Researcher: The target is a CMP/dCMP-type deaminase domain-containing protein, with this sequence: MGPEERATATMYTSGEHCAMCAAAHAWVGLGRVVFVASVEQLAGWQKEFRDEDGSSGGEMPVAPLPIRVIAPGIPVHGPVPELEEQIKDLHRQWAKNRDDFRG

The starting minibinder is: QSSIGVTLLVRRDGDRDKVYVVRHDGGNVTVYPVDLDDDGVVAFEIDEDKVDSELMRLMFETVLKLRDLVMAQQ

Predicted complex (target, then binder):
């Protein structure tokens, strides 16, 4: 996929890019990003799930800044409220399974 | 802490789309090309281990719904 093909591509993703992925997206020259959950929502849900399990650690080492702050030139669409509960539930289930693997 | 997620990278190529799927499940990332027909049905073969993951399947279906919702707005 060449540079022009990347610029016209649309990315549909379950979650908004973290700061590292947003920067990579910009440097590579990819096009529009459409996401279900914002990075702020994901960070908040991860904290919520940790609190439910009684975990006190595990803060993310990278601030959950939106793509708009990291790479303002990237066209962005999201979050999408119609799919919020569905995606949050899947992330909750994943978080519970990950805690089981830590033993 | 790795997260779970699915991403579709969609590029319009003439009258049809070229689609790539990116899956990640805590540390493993899989990327493969797929085709969507005119009805939006994904015609691809997934590693059976990845298909047997109910959580990943539901995540993928949710991202497909995202695409459909956004396309319907146009």
């Amino acid at each position: 996929m060449g540079p022009e093909e990347r610029a016209t591509a649309t990315m549909y993703t379950s979650g908004e890019h973290c700061a590292m992925c947003a920067a990579a997206h910009a440097w590579v020259g990819l096009g529009r990003v459409v996401f279900v959950a914002s990075v702020e929502q994901l960070a908040g849900w991860q904290k919520e799930f940790r609190d439910e399990d009684g975990s006190s650690g595990g803060e993310m080492p990278v601030a959950p800044l939106p793509i708009r702050v990291i790479a303002p030139g990237i066209p962005v669409h999201g979050p999408v409220p119609e799919l919020e509960e569905q995606i949050k539930d899947l992330h909750r289930q994943w978080a519970k399974n990950r805690d089981d693997f830590r033993g | 802490q790795s997260s779970i997620g699915v991403t579709l990278l969609v590029r319009r190529d003439g009258d049809r789309d070229k689609v790539y799927v990116v899956r990640h499940d805590g540390g493993n990332v899989t990327v493969y090309p797929v085709d969507l027909d005119d009805d939006g049905v994904v015609a691809f073969e997934i590693d059976e281990d990845k298909v047997d993951s109910e959580l990943m399947r539901l995540m993928f279906e949710t991202v497909l719904k995202l695409r459909d919702l956004v396309m319907a707005q146009q």

All structures and binding outcomes here are predictions, with no measurements behind them.

Could D25E boost the binder's affinity for the target?

Modeller: No, predicted binding stays level. D25, on the binder's second strand, rests against target W94. The longer glutamate keeps the charge but only grazes that ring. The starting design remains the baseline.

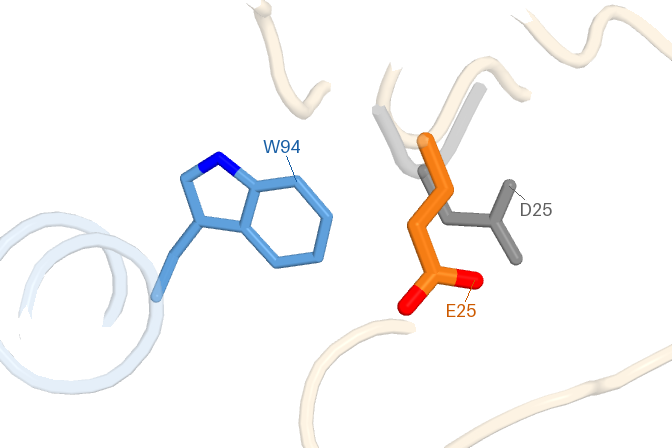
D25E beside target W94, with the old side chain in gray, the new one in orange and the target in blue. Each close-up shows one of several predicted models, with close polar atoms joined by dashes; the text follows the consensus of the predictions, so the two can differ.

Researcher: Explain what L8V does to binding.

Modeller: It impairs predicted binding. Both residues make the same backbone hydrogen bond from the binder's first strand to target Y12, so the contacts don't explain the loss.

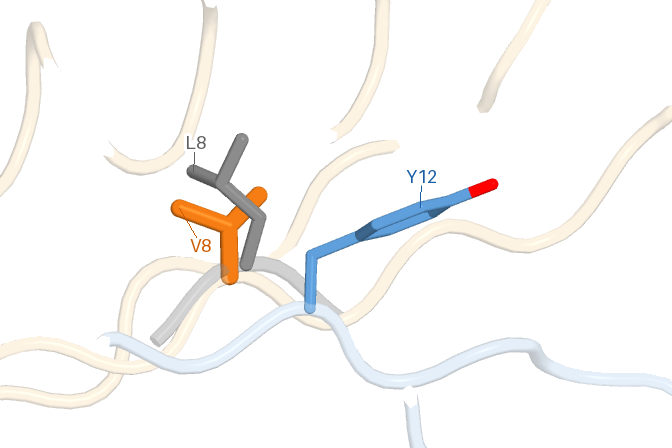
L8V beside target Y12.

Researcher: Is I4P+L8F+L55Q likely to hurt the interaction?

Modeller: Yes, it is predicted to hurt. In the baseline, binder I4 and L55 lie against target W94, with L55 also meeting Q93, and binder L8 pairs with target Y12. The new design cannot be placed reliably, so its contacts are unknown and no single swap takes the blame.

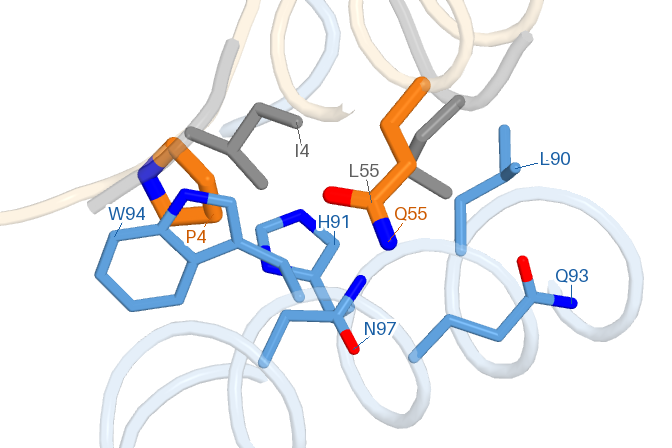
L55Q and I4P with target L90, H91, Q93, W94 and N97.

Researcher: Could I4P+L8V+K65M strengthen binding?

Modeller: No, modelled binding falls. Proline still meets target W94 and adds a backbone hydrogen bond to H91, while valine keeps the strand pairing. Methionine, on the binder's helix, stays against target L83 but loses lysine's hydrogen bond to Q86, which binder T62 now bonds instead. L8V is harmful alone and may account for the decline.

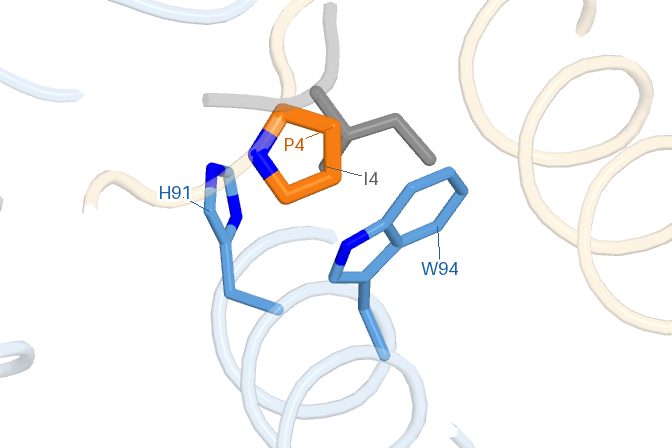
I4P with target H91 and W94.

Researcher: What does S2E+D25L+L69H do?

Modeller: It leaves predicted binding about the same. Binder position 2 still only brushes target W94 and R98, position 25 eases away from W94, and position 69 shifts from target L83 to E82. These look like tolerant sites.

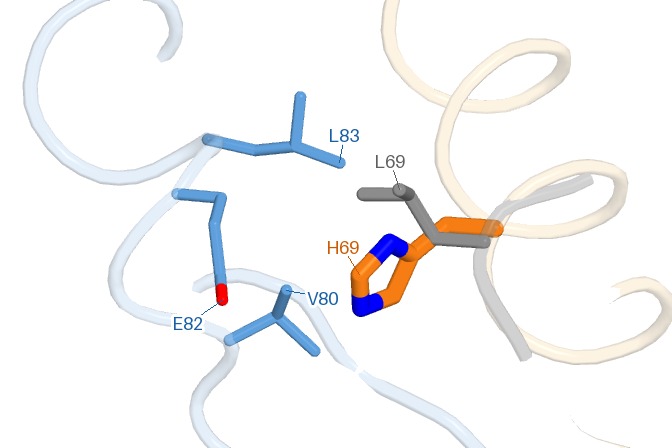
L69H with target V80, E82 and L83.

Researcher: Would I4R+L8I+R67Q weaken the interaction?

Modeller: Yes, that is the prediction. The swaps alter binder residues that meet target W94, through I4, and Y12, through L8 and R67. No dependable bound arrangement emerges, so I can't say which contact fails.

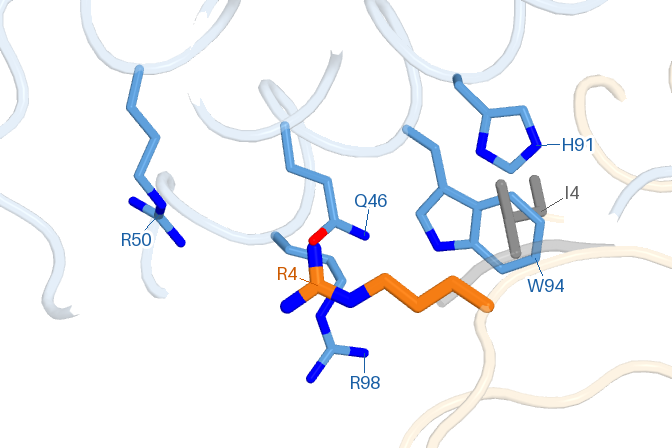
I4R with target Q46, R50, H91, W94 and R98.

Researcher: Could D13R+D25E+R67Y boost binding?

Modeller: Yes, predicted binding improves, and this design becomes the baseline. Tyrosine replaces arginine against target Y12, plausibly a good pairing of aromatic rings. Binder E25 lies against target W94, and binder R13 has no lasting partner. D25E alone is neutral, which points toward the other swaps without separating them.

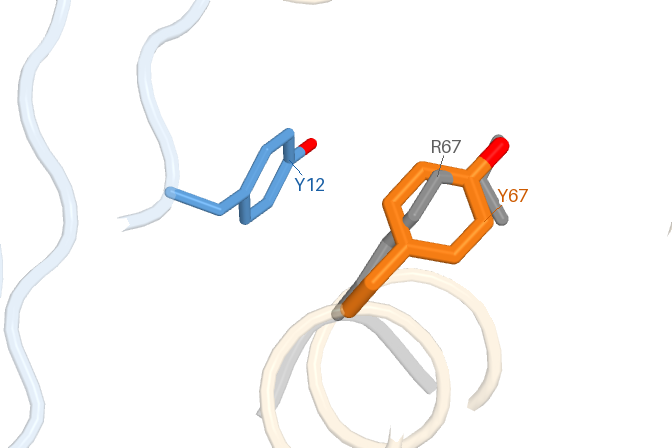
R67Y beside target Y12.

Researcher: Explain the effect of I4L on this baseline.

Modeller: It lowers computed binding. Leucine touches target W94 as isoleucine does. Elsewhere, binder T62 loses its packing against target Q86, while binder R13 gains a salt bridge to target E5. Isoleucine's branching near the backbone may suit the strand better, but the contacts give no clear cause.

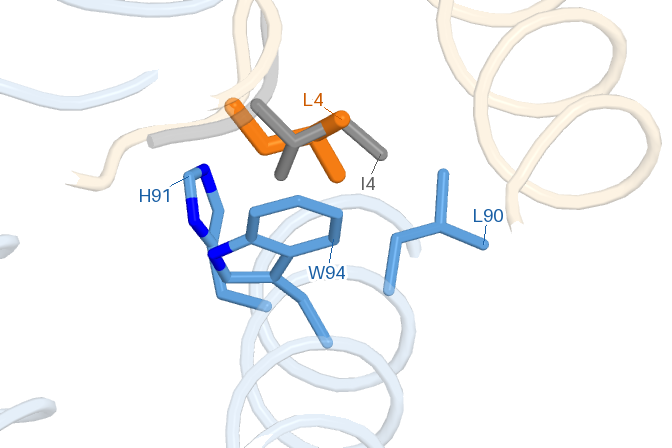
I4L with target L90, H91 and W94.

Researcher: Is V6G+E25L+T62A likely to do harm?

Modeller: Yes, binding is expected to weaken. Glycine keeps the backbone bonds to target S14, but leucine at 25 lets go of target W94. Alanine at 62 loses threonine's contact with target L83 and its hydrogen bond to Q86. A floppier strand or a less filled helix face could contribute.

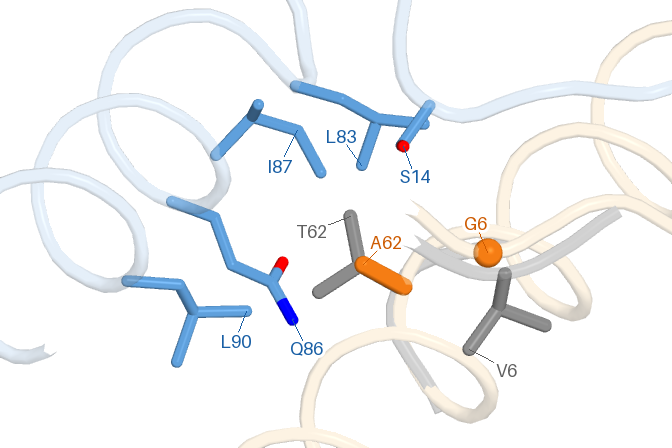
T62A and V6G with target S14, L83, Q86, I87 and L90.

Researcher: Could L69R raise affinity?

Modeller: No, predicted affinity holds level. Arginine trades leucine's contact with target L83 for a salt bridge to E82, and binder T62 also loses target L83. The charge pairing may merely offset the lost packing, and the swap isn't kept.

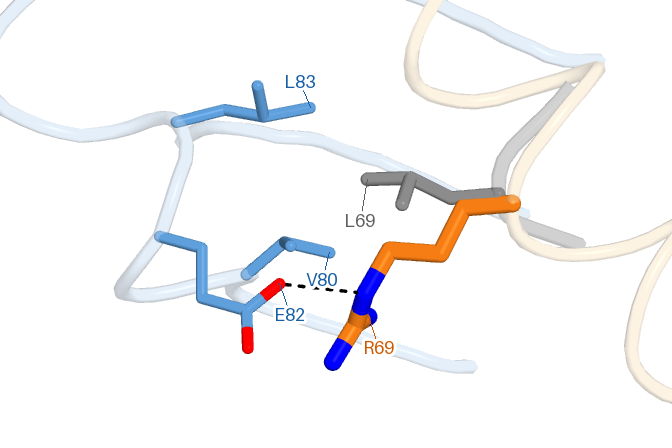
L69R with target V80, E82 and L83.

Researcher: What does V63I+Y67F+M71A do to binding?

Modeller: It impairs modelled binding. Isoleucine adds target T13 to valine's contacts with Y12 and S14. Phenylalanine stays on target Y12, while alanine gives up methionine's faint touch there. Binder M59 and L66 lose target H91 and F35 respectively, so the helix may sit less well, though no swap is isolated.

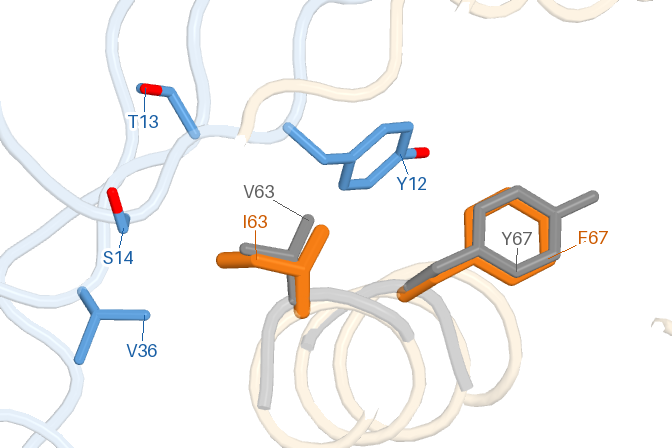
V63I and Y67F with target Y12, T13, S14 and V36.

Researcher: Is R11Y likely to hurt the interaction?

Modeller: No, it is predicted to help, and it joins the baseline. Arginine touches target M1 and forms a salt bridge with E5. Tyrosine lies against both and also reaches target A9, while binder R13 takes over the bridge. The ring probably covers this partly nonpolar patch better, with the charge still paired.

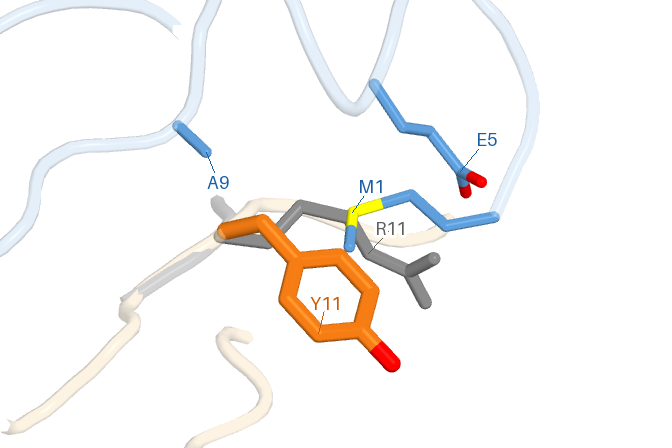
R11Y with target M1, E5 and A9.

Researcher: Could L66F tighten binding?

Modeller: No, computed binding drops. Both side chains occupy the hydrophobic pocket of target Y12, V34, F35, V36, V80 and L83. With phenylalanine, binder L55 loses target L90 and binder V63 loses target Y12, suggesting that the bulkier ring nudges the helix out of place.

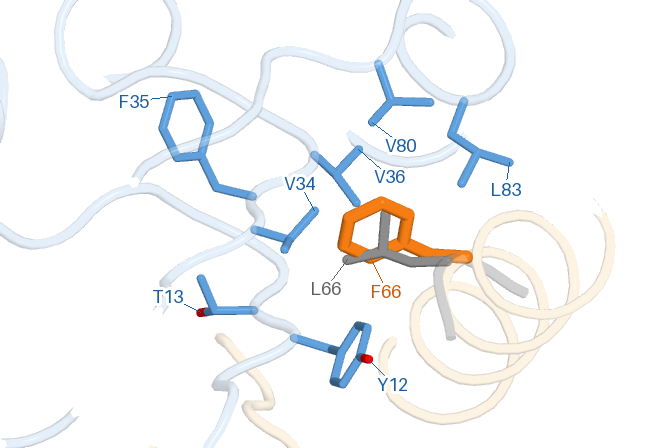
L66F among target Y12, V34, F35, V36, V80 and L83.

Researcher: Explain what S2F+Y11E+Y67N does.

Modeller: It greatly impairs predicted binding. Glutamate at 11 loses the ring's packing against target E5 and A9 and puts a negative charge near E5. Asparagine at 67 keeps contact with target Y12 and adds a hydrogen bond, while position 2 stays unengaged. The binder's helix also sheds contacts with target Q86, L90 and H91. Charge repulsion is a plausible cause, though the swaps come together.

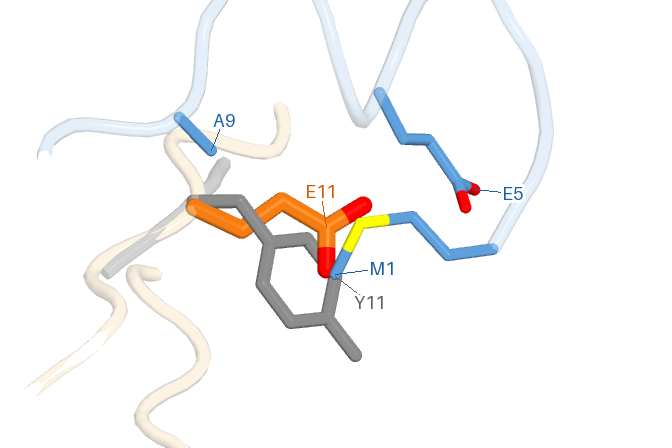
Y11E with target M1, E5 and A9.

Researcher: Would E25I damage the interaction?

Modeller: No, it is expected to stay the same. Isoleucine rests on target W94 just as glutamate does, so charge seems unimportant here. The baseline keeps E25.

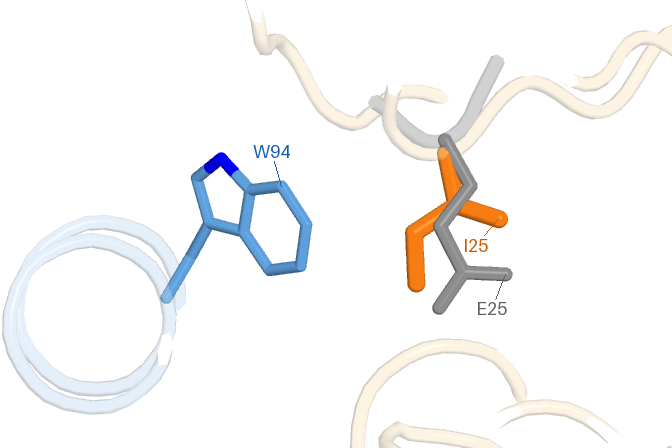
E25I beside target W94.

Researcher: Could S3G+T7S+T62I improve binding?

Modeller: No, modelled binding stays level. Binder position 3 remains marginal, and serine preserves threonine's hydrogen bond to target T13. Isoleucine at 62 keeps target L83, Q86 and I87 and reaches L90, but binder L55 loses that same residue, perhaps an even trade.

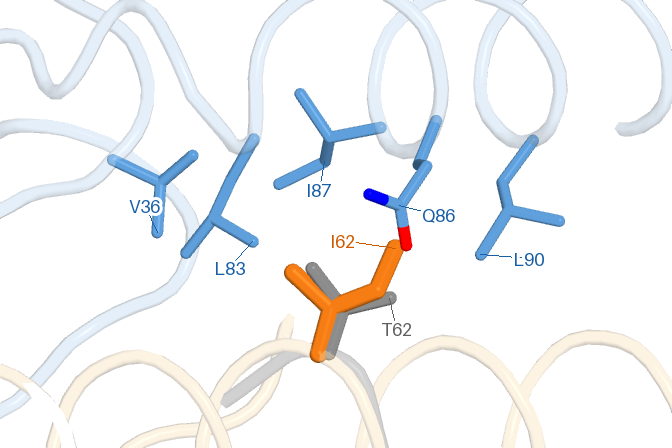
T62I with target V36, L83, Q86, I87 and L90.

Researcher: What does L69R do now that the baseline carries Y11?

Modeller: It again leaves predicted binding unchanged. Arginine now keeps leucine's contact with target L83 and touches E82 without a salt bridge, while binder L55 loses target L90. The baseline retains L69.

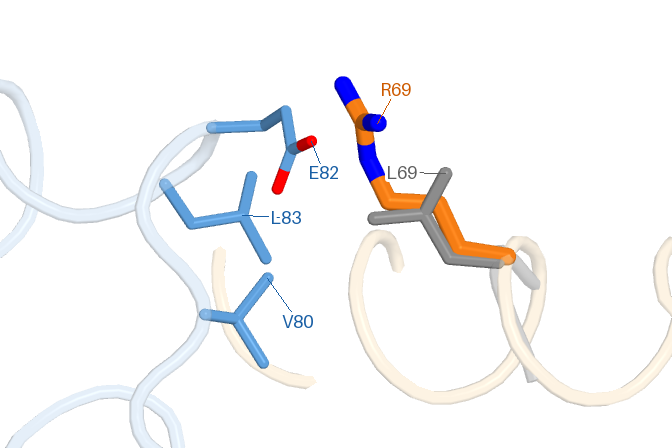
L69R with target V80, E82 and L83.

Researcher: Is K65R likely to hurt?

Modeller: No, the computed interaction is much the same, so K65 stays. Both long, positive side chains lie along target L83 and donate a hydrogen bond to Q86, which probably makes them interchangeable.

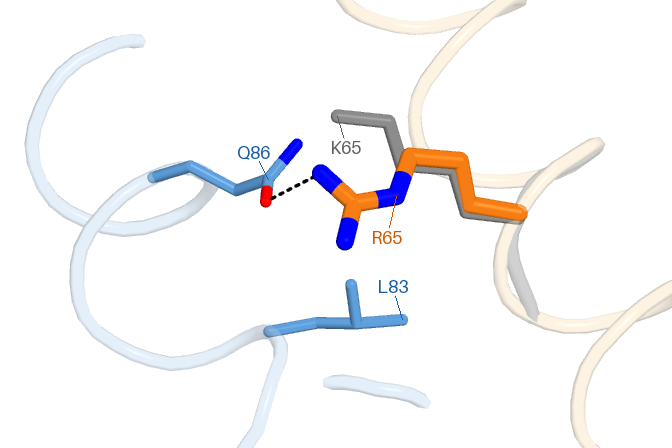
K65R with target L83 and Q86.

Researcher: Could S2P+T7Q+V70D boost affinity?

Modeller: Yes, predicted affinity rises, and these swaps are kept. Aspartate at 70 retains valine's packing against target Y12 and adds a hydrogen bond to it, plus a salt bridge to target R32. Glutamine keeps threonine's contacts with target M11 and T13, and proline skims target W94 and R98. Binder L9 and Y20 also gain target L30 and M1 respectively. The new polar bonds are a plausible explanation, but the credit belongs to the combination.

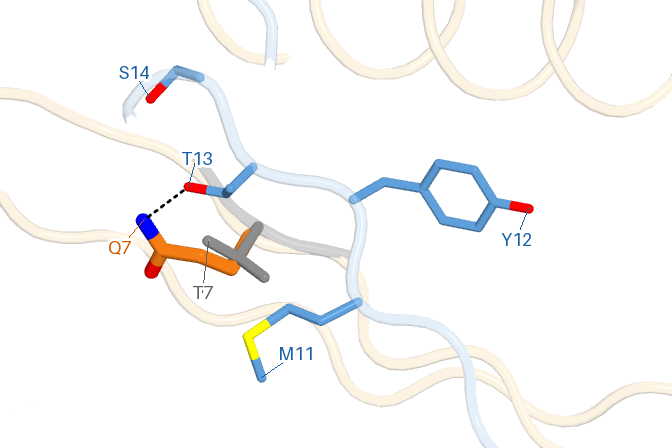
T7Q with target M11, Y12, T13 and S14.

Researcher: Which design is best overall?

Modeller: That one, with far better predicted binding than the start. It carries S2P+T7Q+R11Y+D13R+D25E+R67Y+V70D, and its interface is modelled with confidence.

Its sequence is: QPSIGVQLLVYRRGDRDKVYVVRHEGGNVTVYPVDLDDDGVVAFEIDEDKVDSELMRLMFETVLKLYDLDMAQQ

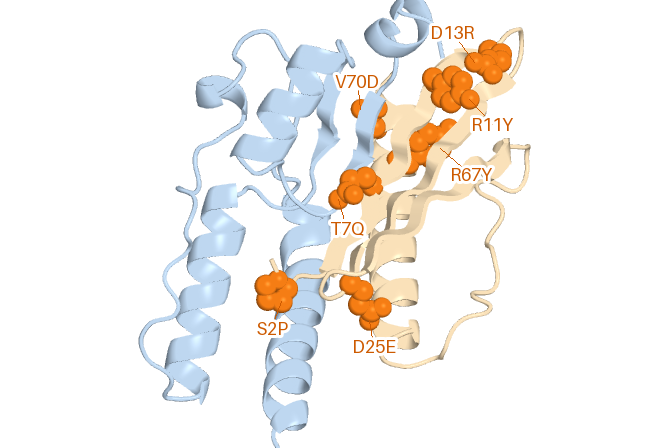
The whole final complex, with the target in pale blue, the binder in pale orange and side chains that differ from the start as orange spheres.

Researcher: What does this target want from a binder?

Modeller: The predictions favor a paired strand beside a closely fitted helix. Binder V6, L8 and V10 make backbone hydrogen bonds to target S14, Y12 and T10. On that strand, isoleucine is preferred at 4, against target W94, leucine at 8, and tyrosine at 11, with binder R13 pairing with target E5.

On the helix, binder L55, L58, M59 and T62 offer a mostly nonpolar face to the target stretch from L83 to W94, and binder L66 fills the hydrophobic pocket. Tyrosine at 67 and aspartate at 70 appear to suit target Y12, with the aspartate also reaching R32, though each arrives alongside other swaps. Binder positions 25 and 69 tolerate varied chemistry, and 65 accepts lysine or arginine.

The predictions argue against enlarging binder L66 to phenylalanine, against even conservative swaps at 4 and 8, and probably against a negative charge at 11, next to target E5.